# Designing a minibinder against RuvC

The target is the bacterial crossover junction endodeoxyribonuclease RuvC.

Target sequence: MRVLAIDASLRHTGVAIVDANNGKPRSVYFGTIHNASAMRSSSCLVAIRDRLVDLIRVHEPDCCALESVIYVQSYKTAIVLGAARGAAILAAAENGLPVFEYSPRRIKQSTVGRGAAEKNQVAFMVRALLGLTETPEAEAAARGLPGGMQI

Starting binder: MREEEEEELEEQMEFSELVVEFLRELIEEYEEENRRLERMLRRIRDEEERERIRRLLRRRRRYLEQLIQLRSYFKIITLVLQFLSNHN

Structure prediction before any mutation:
């Protein structure tokens, strides 16, 4: 089964296509749809939809997955996020893909001893990755582009 | 048998969710400080000082873009793991 996974955003939509067949998931594609800050919102929506349609035609995913919208801090942010999500869902639906939505898992921080240690590991790992992104090698790994993208 | 695989999947989801939350906070801090620097740039008249702030902003904006890409990467990992958990 091949999944089109989408992190919708007006200007930084994340996209992955992943094979989930009998074992570890294997990345087929990972990329970002960048829309410049000067682009009109309507043009951004077209760009999101068009790029996703192209990716669907090339990679032939079986379904689409994206995050449910549950928590939004501002009315304007909700409208913009909804528009970007609409463009992504439309692209998938027009091409006959079933669309699955998943709620963000807000793990209420239950303090298991390992849990606390893992938070410190996360902070350390992220800071190490930021240091690596200051070099050509680290930048390539952080972008997750060909040769560096794994899920 | 499958209990070990489910525990590994849950641990991976928890880890990637913690990374996403950490990056969300860090991105907010970078965005807030960048806005402060942009306001400062509008007030300063000394061209040498203005250029120093412009260089700092370009560097900070580049790092912010990398943070956003990294957060999106881990958000997508979390999403794929959720799909596998519910579909298998």
């Amino acid at each position: 089964m091949r999944v089109l996974a989408i992190d919708a955003s007006l200007r930084h939509t994340g996209v992955a296509i992943v094979d989930a067949n009998n074992g570890k998931p294997r990345s087929v594609y990972f990329g970002t749809i960048h829309n410049a800050s000067a682009m009109r919102s309507s043009s951004c929506l077209v760009a999101i939809r068009d790029r996703l349609v192209d990716l669907i035609r090339v990679h032939e995913p079986d379904c689409c997955a994206l995050e449910s919208v549950i928590y939004v801090q501002s009315y304007k942010t909700a409208i913009v996020l909804g528009a970007a999500r609409g463009a992504a869902i439309l692209a998938a639906a027009e091409n006959g893909l079933p669309v699955f939505e998943y709620s963000p898992r807000r793990i209420k921080q239950s303090t298991v001893g390992r849990g606390a240690a893992e938070k410190n590991q996360v902070a350390f790992m992220v800071r190490a990755l930021l240091g690596l992104t200051e070099t050509p090698e680290a930048e390539a790994a952080a972008r997750g582009l060909p040769g560096g993208m794994q899920i | 048998m499958r209990e070990e695989e489910e525990e590994e999947l849950e641990e991976q989801m928890e880890f990637s969710e913690l990374v996403v939350e950490f990056l969300r906070e860090l991105i907010e801090e970078y965005e807030e400080e960048n806005r402060r620097l942009e306001r400062m740039l509008r007030r300063i008249r000394d061209e040498e000082e203005r250029e120093r702030i412009r260089r700092l902003l370009r560097r900070r904006r580049r790092y912010l873009e990398q943070l956003i890409q990294l957060r999106s990467y881990f958000k997508i990992i979390t999403l794929v793991l959720q799909f596998l958990s519910n579909h298998n």

Every structure and binding outcome described here was computed, and none was measured.

## The Arg105 loop and the neighboring strands

Round 1 applied E10D/F22I/K75R/Q82Y to the starting binder. On the target, Glu10 had paired with Arg105, Phe22 had covered Val122, Ala123 and Val126, Lys75 had bridged Asp7 and Glu67, and Gln82 had met Tyr102 and the Ser103 backbone. The set was predicted to diminish binding and was dropped. The salt bridges survived and Tyr82 found the target's Arg105 backbone, but Ile22 reached only Val122, so lost hydrophobic coverage may have contributed.

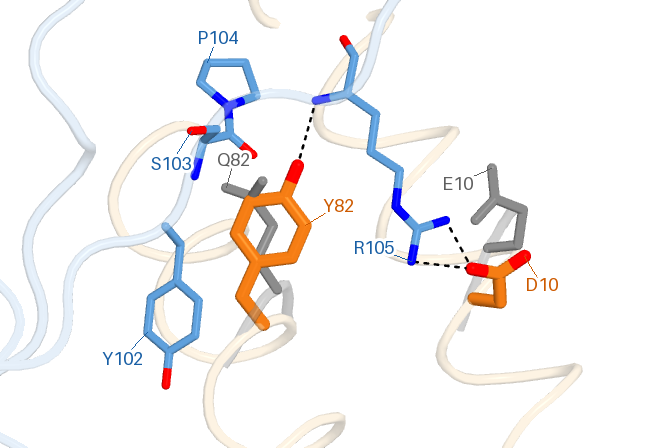
Q82Y and E10D beside the target's Tyr102, Ser103 and Arg105, with old side chains gray, new ones orange and target residues blue. These views use one predicted model apiece and draw its polar contacts as dashes; a bond that most other predictions lack is treated as absent in the text.

Round 2 tried V19Y/Y63N/S72K/Q82F. The binder's Val19 had rested on the target's Val122 and Met125, Tyr63 had grazed Glu134, Ser72 had hydrogen-bonded to Asp7, and Gln82 had met Tyr102 and Ser103. The variant was far inferior by the score. It could not be placed reliably on the target, though bulkier side chains at 19 and 72 could plausibly have crowded the interface.

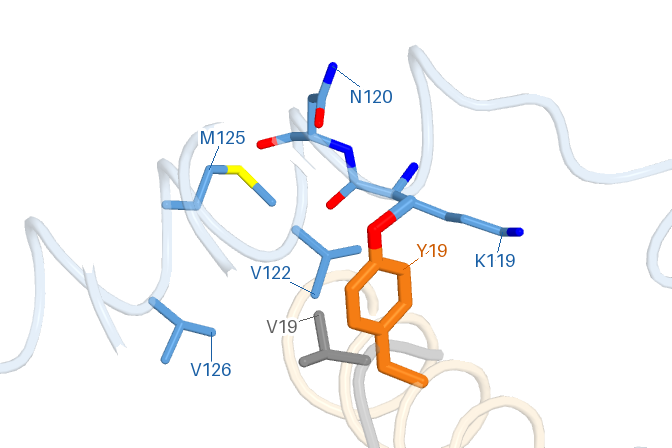
V19Y near the target's Val122, Met125 and Val126.

In round 3, L26K/I77L/Q82H changed two binder residues without lasting contacts, plus Gln82 beside the target's Tyr102 and Ser103. Predicted binding was essentially unchanged, and the starting design stayed. Lys26 reached the target's Ile151 and His82 lay against Tyr102 and Arg105, suggesting that the hydrogen bond to Ser103 was replaceable.

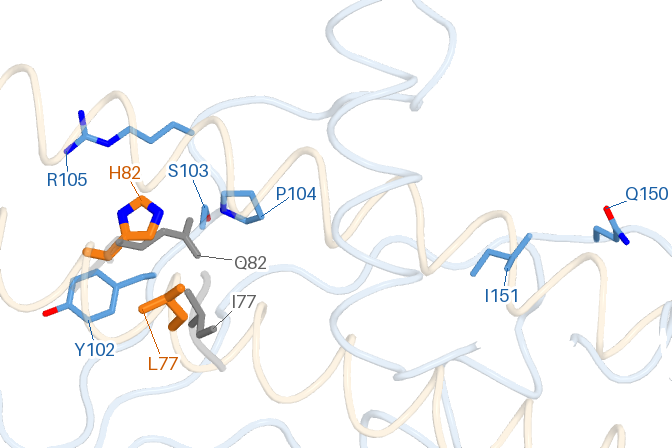
Q82H and I77L, with the target's Tyr102, Arg105 and Ile151.

Round 4 brought F15V/L70T/L79F/F83N. The binder's Phe15 had touched the target's Val122 and Met125, and Leu70 its Leu129. Leu79 had sat among Ala5, Ala65, Leu66 and Tyr102, and Phe83 in a pocket formed by Met1, Val3, Cys63, Phe100 and Tyr102. Binding was predicted to diminish sharply. No dependable binding mode emerged, perhaps because three hydrophobic contacts shrank while a fourth had to accommodate a ring.

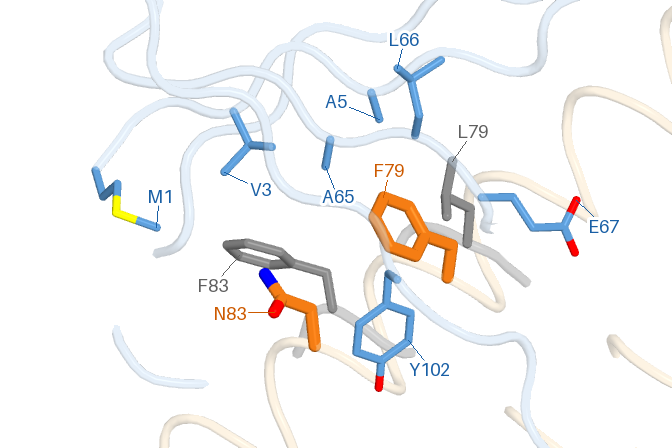
L79F and F83N among the target's Val3, Ala5, Leu66 and Tyr102.

Round 5, L70M/K75A/L79M, altered the binder leucines facing the target's Leu129 and its strands around Ala65, along with the lysine bridging Asp7 and Glu67. The result was inferior by the score. Both methionines widened their contacts and the binder's Arg71 picked up Asp7, but Ala75 hardly reached either acid. Losing the lysine's charge pairing was the likeliest cost.

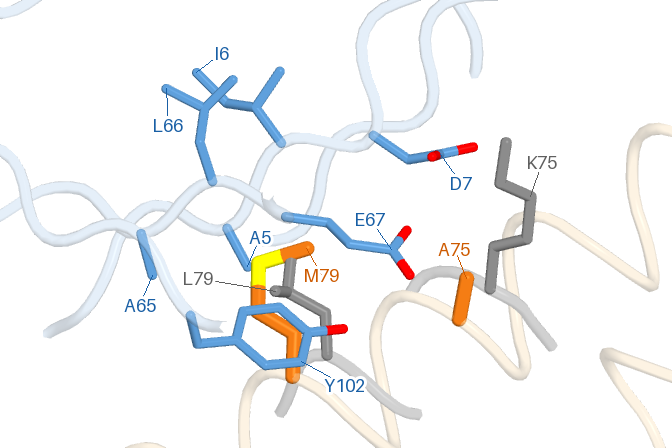
L79M and K75A beside the target's Ala5, Asp7, Glu67 and Tyr102.

## Phe30 and the edges of the sheet

Round 6 made E11A/Y73F/L84T. The binder's Glu11 had no regular partner, Tyr73 had leaned on the target's Phe30, and Leu84 on Ala20 and Pro25. The score hardly moved, and the mutations were not kept. Phe73 retained the ring contact, so the hydroxyl seemed dispensable. Thr84 only brushed the target, while the binder's Phe83 extended to Ala20.

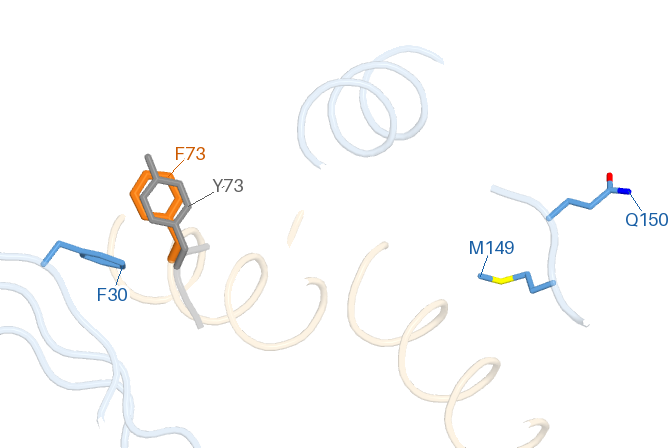
Y73F with the target's Phe30, Met149 and Gln150.

Y63N/Y73W/F83M followed in round 7, replacing binder aromatics that had skimmed the target's Glu134, touched Phe30 and filled the Phe100 pocket, respectively. This variant scored level with the starting design, which remained in place. The binder shifted, Trp73 added the target's Pro146, and Met83 kept all of phenylalanine's partners. The pocket apparently accepted a long hydrophobic side chain without a ring.

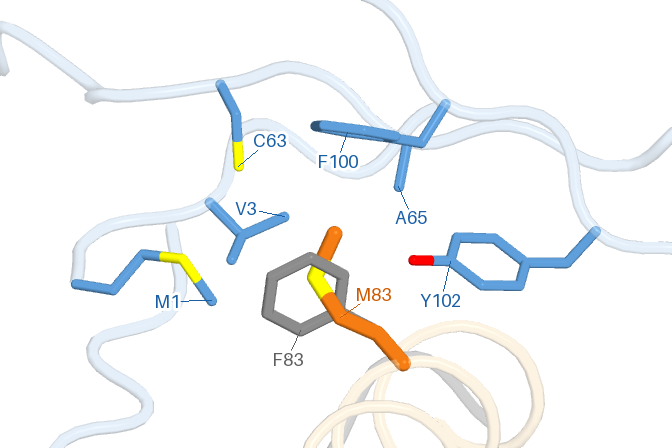
F83M among the target's Met1, Val3, Cys63, Phe100 and Tyr102.

Round 8 tested L18W/I68L/Y73S, where the binder's Leu18 had contacted the target's Glu118 and Val122, Ile68 its His12, and Tyr73 its Phe30. Together these were predicted to diminish binding. Trp18 reached Arg114, Lys119 and Val122, but Leu68 let go of His12 and Ser73 offered Phe30 much less surface. Thinner packing along the binder's second helix may have outweighed the tryptophan's reach.

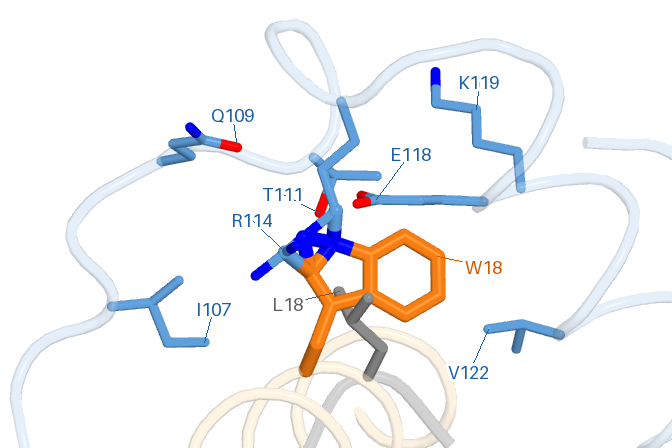
L18W near the target's Arg114, Glu118, Lys119 and Val122.

## Arg105, the Val122 helix and the Ala20 loop

Round 9 introduced E17Y/L18F/S72P/H87L. On the target, Glu17 had met Ile107 and paired with Arg105, Leu18 had touched Glu118 and Val122, and Ser72 had bonded to Asp7; the binder's His87 had been free. By the score, this was greatly inferior. Tyr17 kept its neighbors without the salt bridge, and Pro72 lost the hydrogen bond. Proline also lacks the backbone amide hydrogen that a helix needs, so it may have distorted the binder.

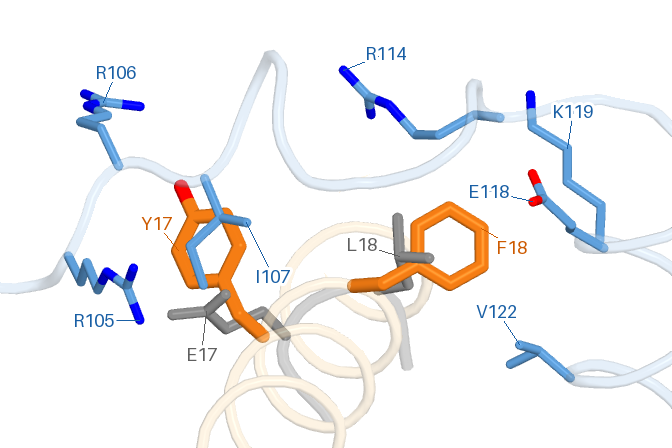
L18F and E17Y with the target's Arg105, Ile107, Arg114 and Val122.

Round 10 was E10N/E14D/E17A/F22Y. The binder's Glu10 and Glu17 had both paired with the target's Arg105, Glu14 had only skirted it, and Phe22 had covered Val122, Ala123 and Val126. The combination was predicted to boost binding and became the best design so far. Asp14 took over the salt bridge, with Ala17 against Arg105 and Asn10 at its edge. Tyr22 kept the ring's contacts, and the binder's Glu21 gained Ile107. One well-placed acid may have served better than several crowded ones, although no mutation was tested alone.

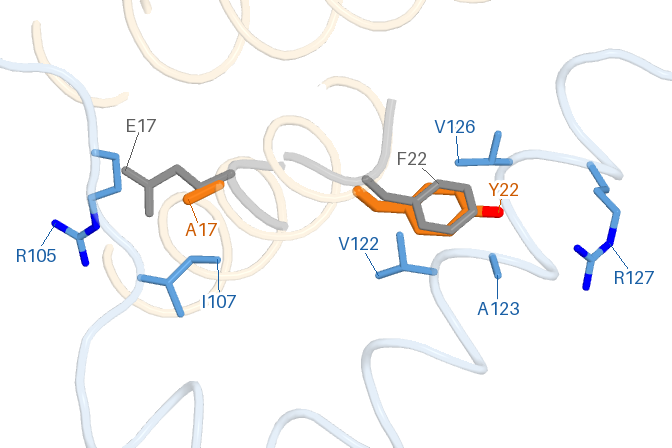
F22Y and E17A beside the target's Arg105, Val122, Ala123 and Val126.

Building on that design, round 11 added L56A/I77F/L84I. The binder's Leu56 had touched the target's Glu137, Ile77 had no stable partner, and Leu84 had met Ala20 and Pro25. The variant proved superior by the score and was carried forward as the best design so far. Ile84 added Gly23, while neither Ala56 nor Phe77 held the target. A closer fit to that loop may have helped, but the contacts explained little.

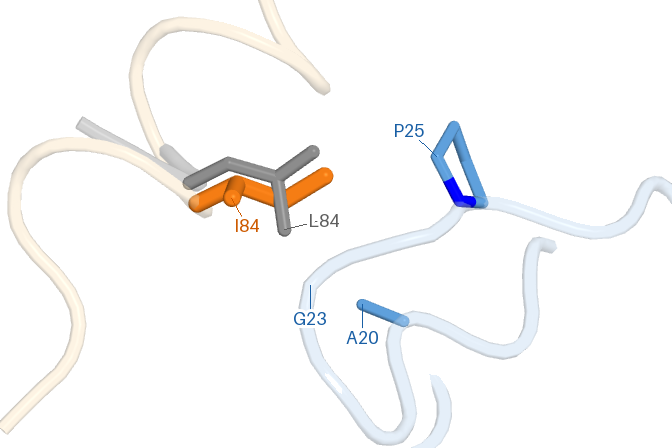
L84I against the target's Ala20, Gly23 and Pro25.

## Around Asp7 and Val126

Round 12 put M13I/R59L/L70V/K75R into the round 11 design. The binder's Met13 had lain on the target's Arg105, Arg59 on Ala141, and Leu70 on Val126 and Leu130, while Lys75 had paired with Asp7. Binding was predicted to diminish. Ile13 and Arg75 kept their partners, Leu59 moved to Pro136, and Val70 scarcely reached Leu130. Hydrogen bonds from the binder's Asn10 to Arg105 and Glu65 to His34 disappeared, but no single cause stood out.

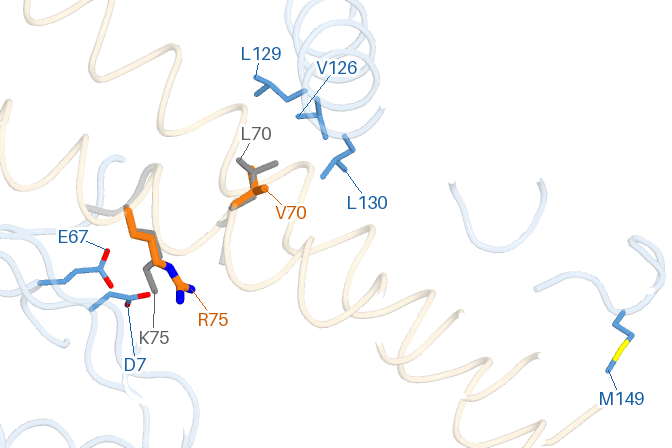
K75R and L70V with the target's Asp7, Glu67, Val126 and Leu130.

In round 13 came V19T/Y22M/E65K/K75E. The binder's Val19 and Tyr22 had covered the target's Val122 helix, Glu65 had hydrogen-bonded to His12 and His34, and Lys75 had paired with Asp7. The score marked it as far inferior. Glu75 put a negative charge beside the target's Asp7 and Glu67, probably repelling them. Thr19 kept its contacts, but Met22 lost Val126 and Lys65 made neither hydrogen bond.

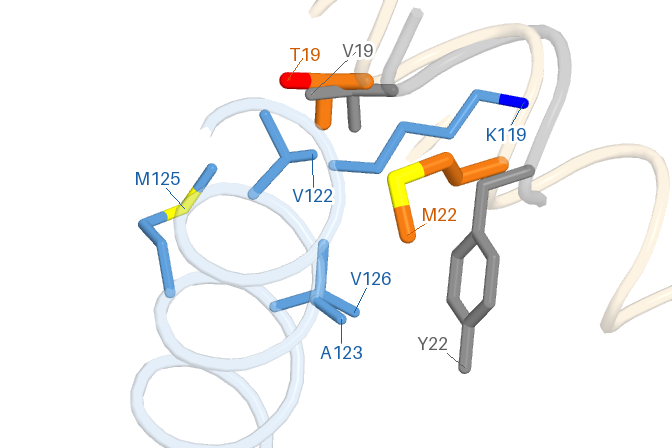
Y22M and V19T along the target's Val122, Met125 and Val126.

Round 14 combined D14S/S72D/Y73S/K75R. On the target, Asp14 had bridged Arg105 and Lys108, Ser72 and Lys75 had held Asp7, and Tyr73 had touched Phe30. The set was predicted to diminish binding severely. The modelled complex was too uncertain to give contacts. Removing an acid from the basic loop while adding one beside Asp7 would likely have spoiled both charge matches.

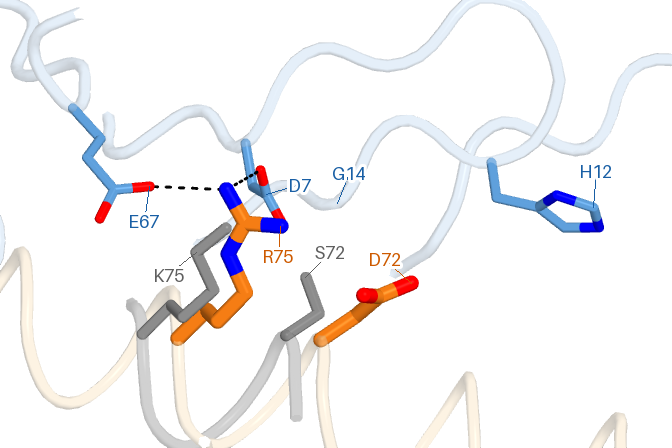
K75R and S72D near the target's Asp7, His12 and Glu67.

Round 15 examined L18I/Q69R/K75L/L79A. The binder's Leu18 had rested on the target's Ile107, Gln69 had brushed Phe30 and Thr32, Lys75 had paired with Asp7, and Leu79 had met Leu66, Glu67 and Tyr102. It came out much inferior by the score. Arg69 gained a hydrogen bond to Thr32, but Ile18 made only glancing contacts, Leu75 could form no salt bridge, and Ala79 kept just Tyr102. Losing charge and bulk together over the strands probably dominated.

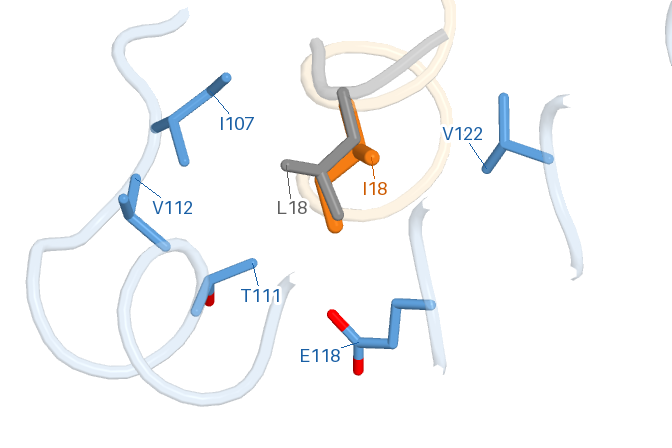
L18I with the target's Ile107, Thr111, Glu118 and Val122.

For round 16 the mutations were R59L/E65V/Q66M/L70N. The binder's Arg59 had touched the target's Ala141, Glu65 had bonded to His12 and His34, Gln66 had grazed Leu130, and Leu70 had met Val126 and Leu130. Predicted binding held about steady, and the round 11 design was retained. Asn70 kept Leu130, the other replacements made only faint contacts, and the binder's Tyr22 gained a hydrogen bond to Arg127. This stretch seemed tolerant, which argued against blaming positions 59, 65 or 70 alone for earlier losses.

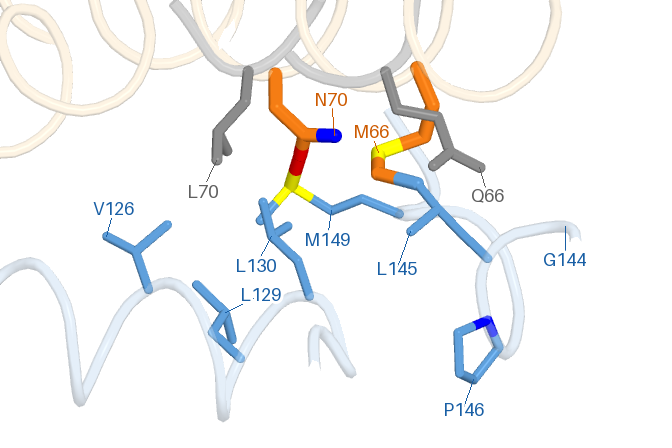
L70N and Q66M near the target's Val126, Leu129 and Leu130.

## The pocket at Phe100 and Tyr102

Round 17 made A17D/R60K/F83A. The binder's Ala17 had sat against the target's Arg105, Arg60 had held nothing consistently, and Phe83 had filled the Phe100 pocket. The changes were predicted to diminish binding. Asp17 formed a salt bridge with Arg105, but Ala83 reached only Tyr102, and the vacated pocket probably cost more than the bridge returned.

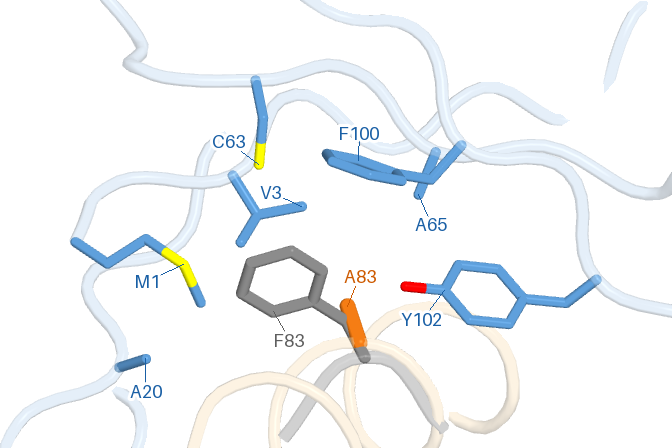
F83A among the target's Met1, Val3, Cys63, Phe100 and Tyr102.

Round 18, L18I/I76A/F83I, changed the binder residues lying on the target's Ile107, on its strand surface at Asp7, Gly14, Val15, Ala16 and Phe30, and in the Phe100 pocket. The variant was far inferior by the score. The binder shifted, and although Ile18 kept Ile107, Ala76 touched only Ala5 and Ile83 missed Cys63 and Phe100. Shrinking two anchors together likely unseated the second helix.

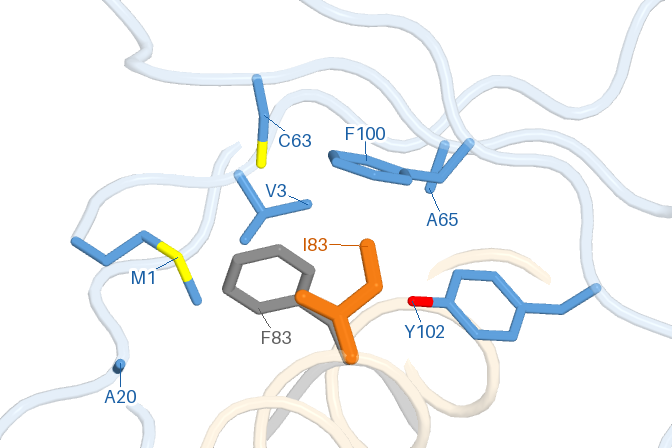
F83I with the target's Met1, Val3, Cys63, Phe100 and Tyr102.

Round 19 tried L18F/Y63W/F83N/I84T. On the target, Leu18 had met Ile107, Tyr63 had covered Leu130 and Leu132, Phe83 had occupied its pocket, and Ile84 had lined the Ala20 loop. Binding was predicted to diminish. Phe18 moved to Arg114 and Val122, Trp63 spread further, and Asn83 hydrogen-bonded to Tyr102. These gains apparently could not offset a partly emptied pocket and Thr84's loss of the loop.

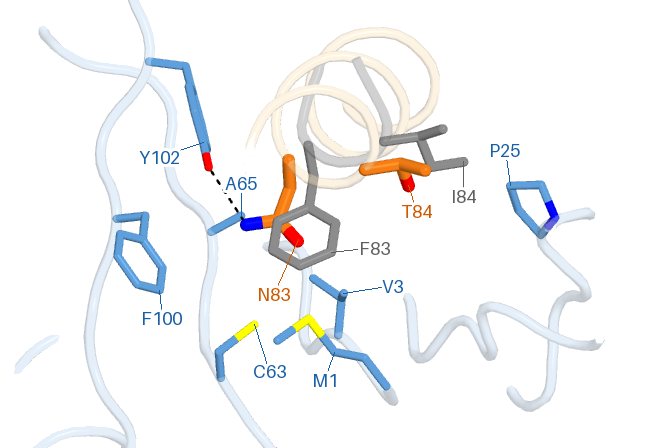
F83N and I84T near the target's Val3, Pro25, Phe100 and Tyr102.

## The resulting interface

The best design overall came from round 11 and carried E10N/E14D/E17A/F22Y/L56A/I77F/L84I. It was far superior to the start by the score, with a confidently predicted interface.

Final binder: MREEEEEELNEQMDFSALVVEYLRELIEEYEEENRRLERMLRRIRDEEERERIRRALRRRRRYLEQLIQLRSYFKIFTLVLQFISNHN

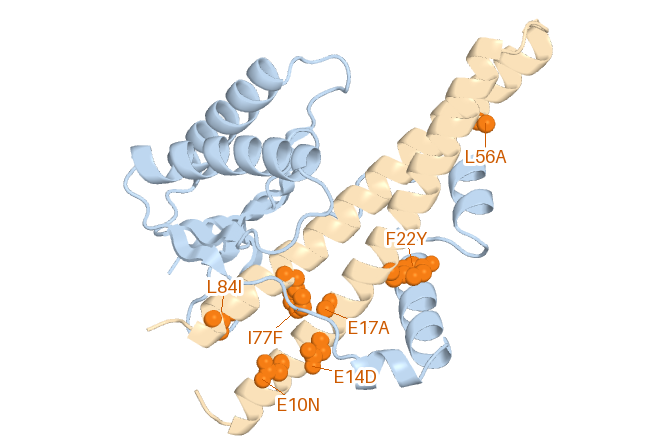
The final complex, with the target pale blue, the binder pale orange and side chains that differ from the start as orange spheres.

The predictions favored a hydrophobic ridge on the binder's second helix, laid across the target's strands: Ile76 near Val15 and Phe30, Leu79 near Leu66, an aromatic at 73 against Phe30, and Ile84 at the Ala20 loop. The Phe100 pocket suited phenylalanine or methionine at binder position 83, whereas every variant with alanine, isoleucine or asparagine there was inferior.

They also favored matched charges. The target's Asp7 was best served by the binder's Lys75 and a small hydrogen-bonding Ser72. Every variant replacing either scored lower, even with arginine at 75. The target's Arg105 and Lys108 suited Asp14, with neutral residues at binder positions 10 and 17.

On the binder's first helix, the favored arrangement was Phe15, Val19 and an aromatic at 22 over the target's Val122 helix, with Leu18 on Ile107. Binder positions 59, 65, 66 and 70 looked more forgiving. Because mutations always came in groups, all these preferences remain inferences, but the predictions weighed against acids facing Asp7, proline within the binding helix, and trading hydrophobic anchors for extra contacts at the rim.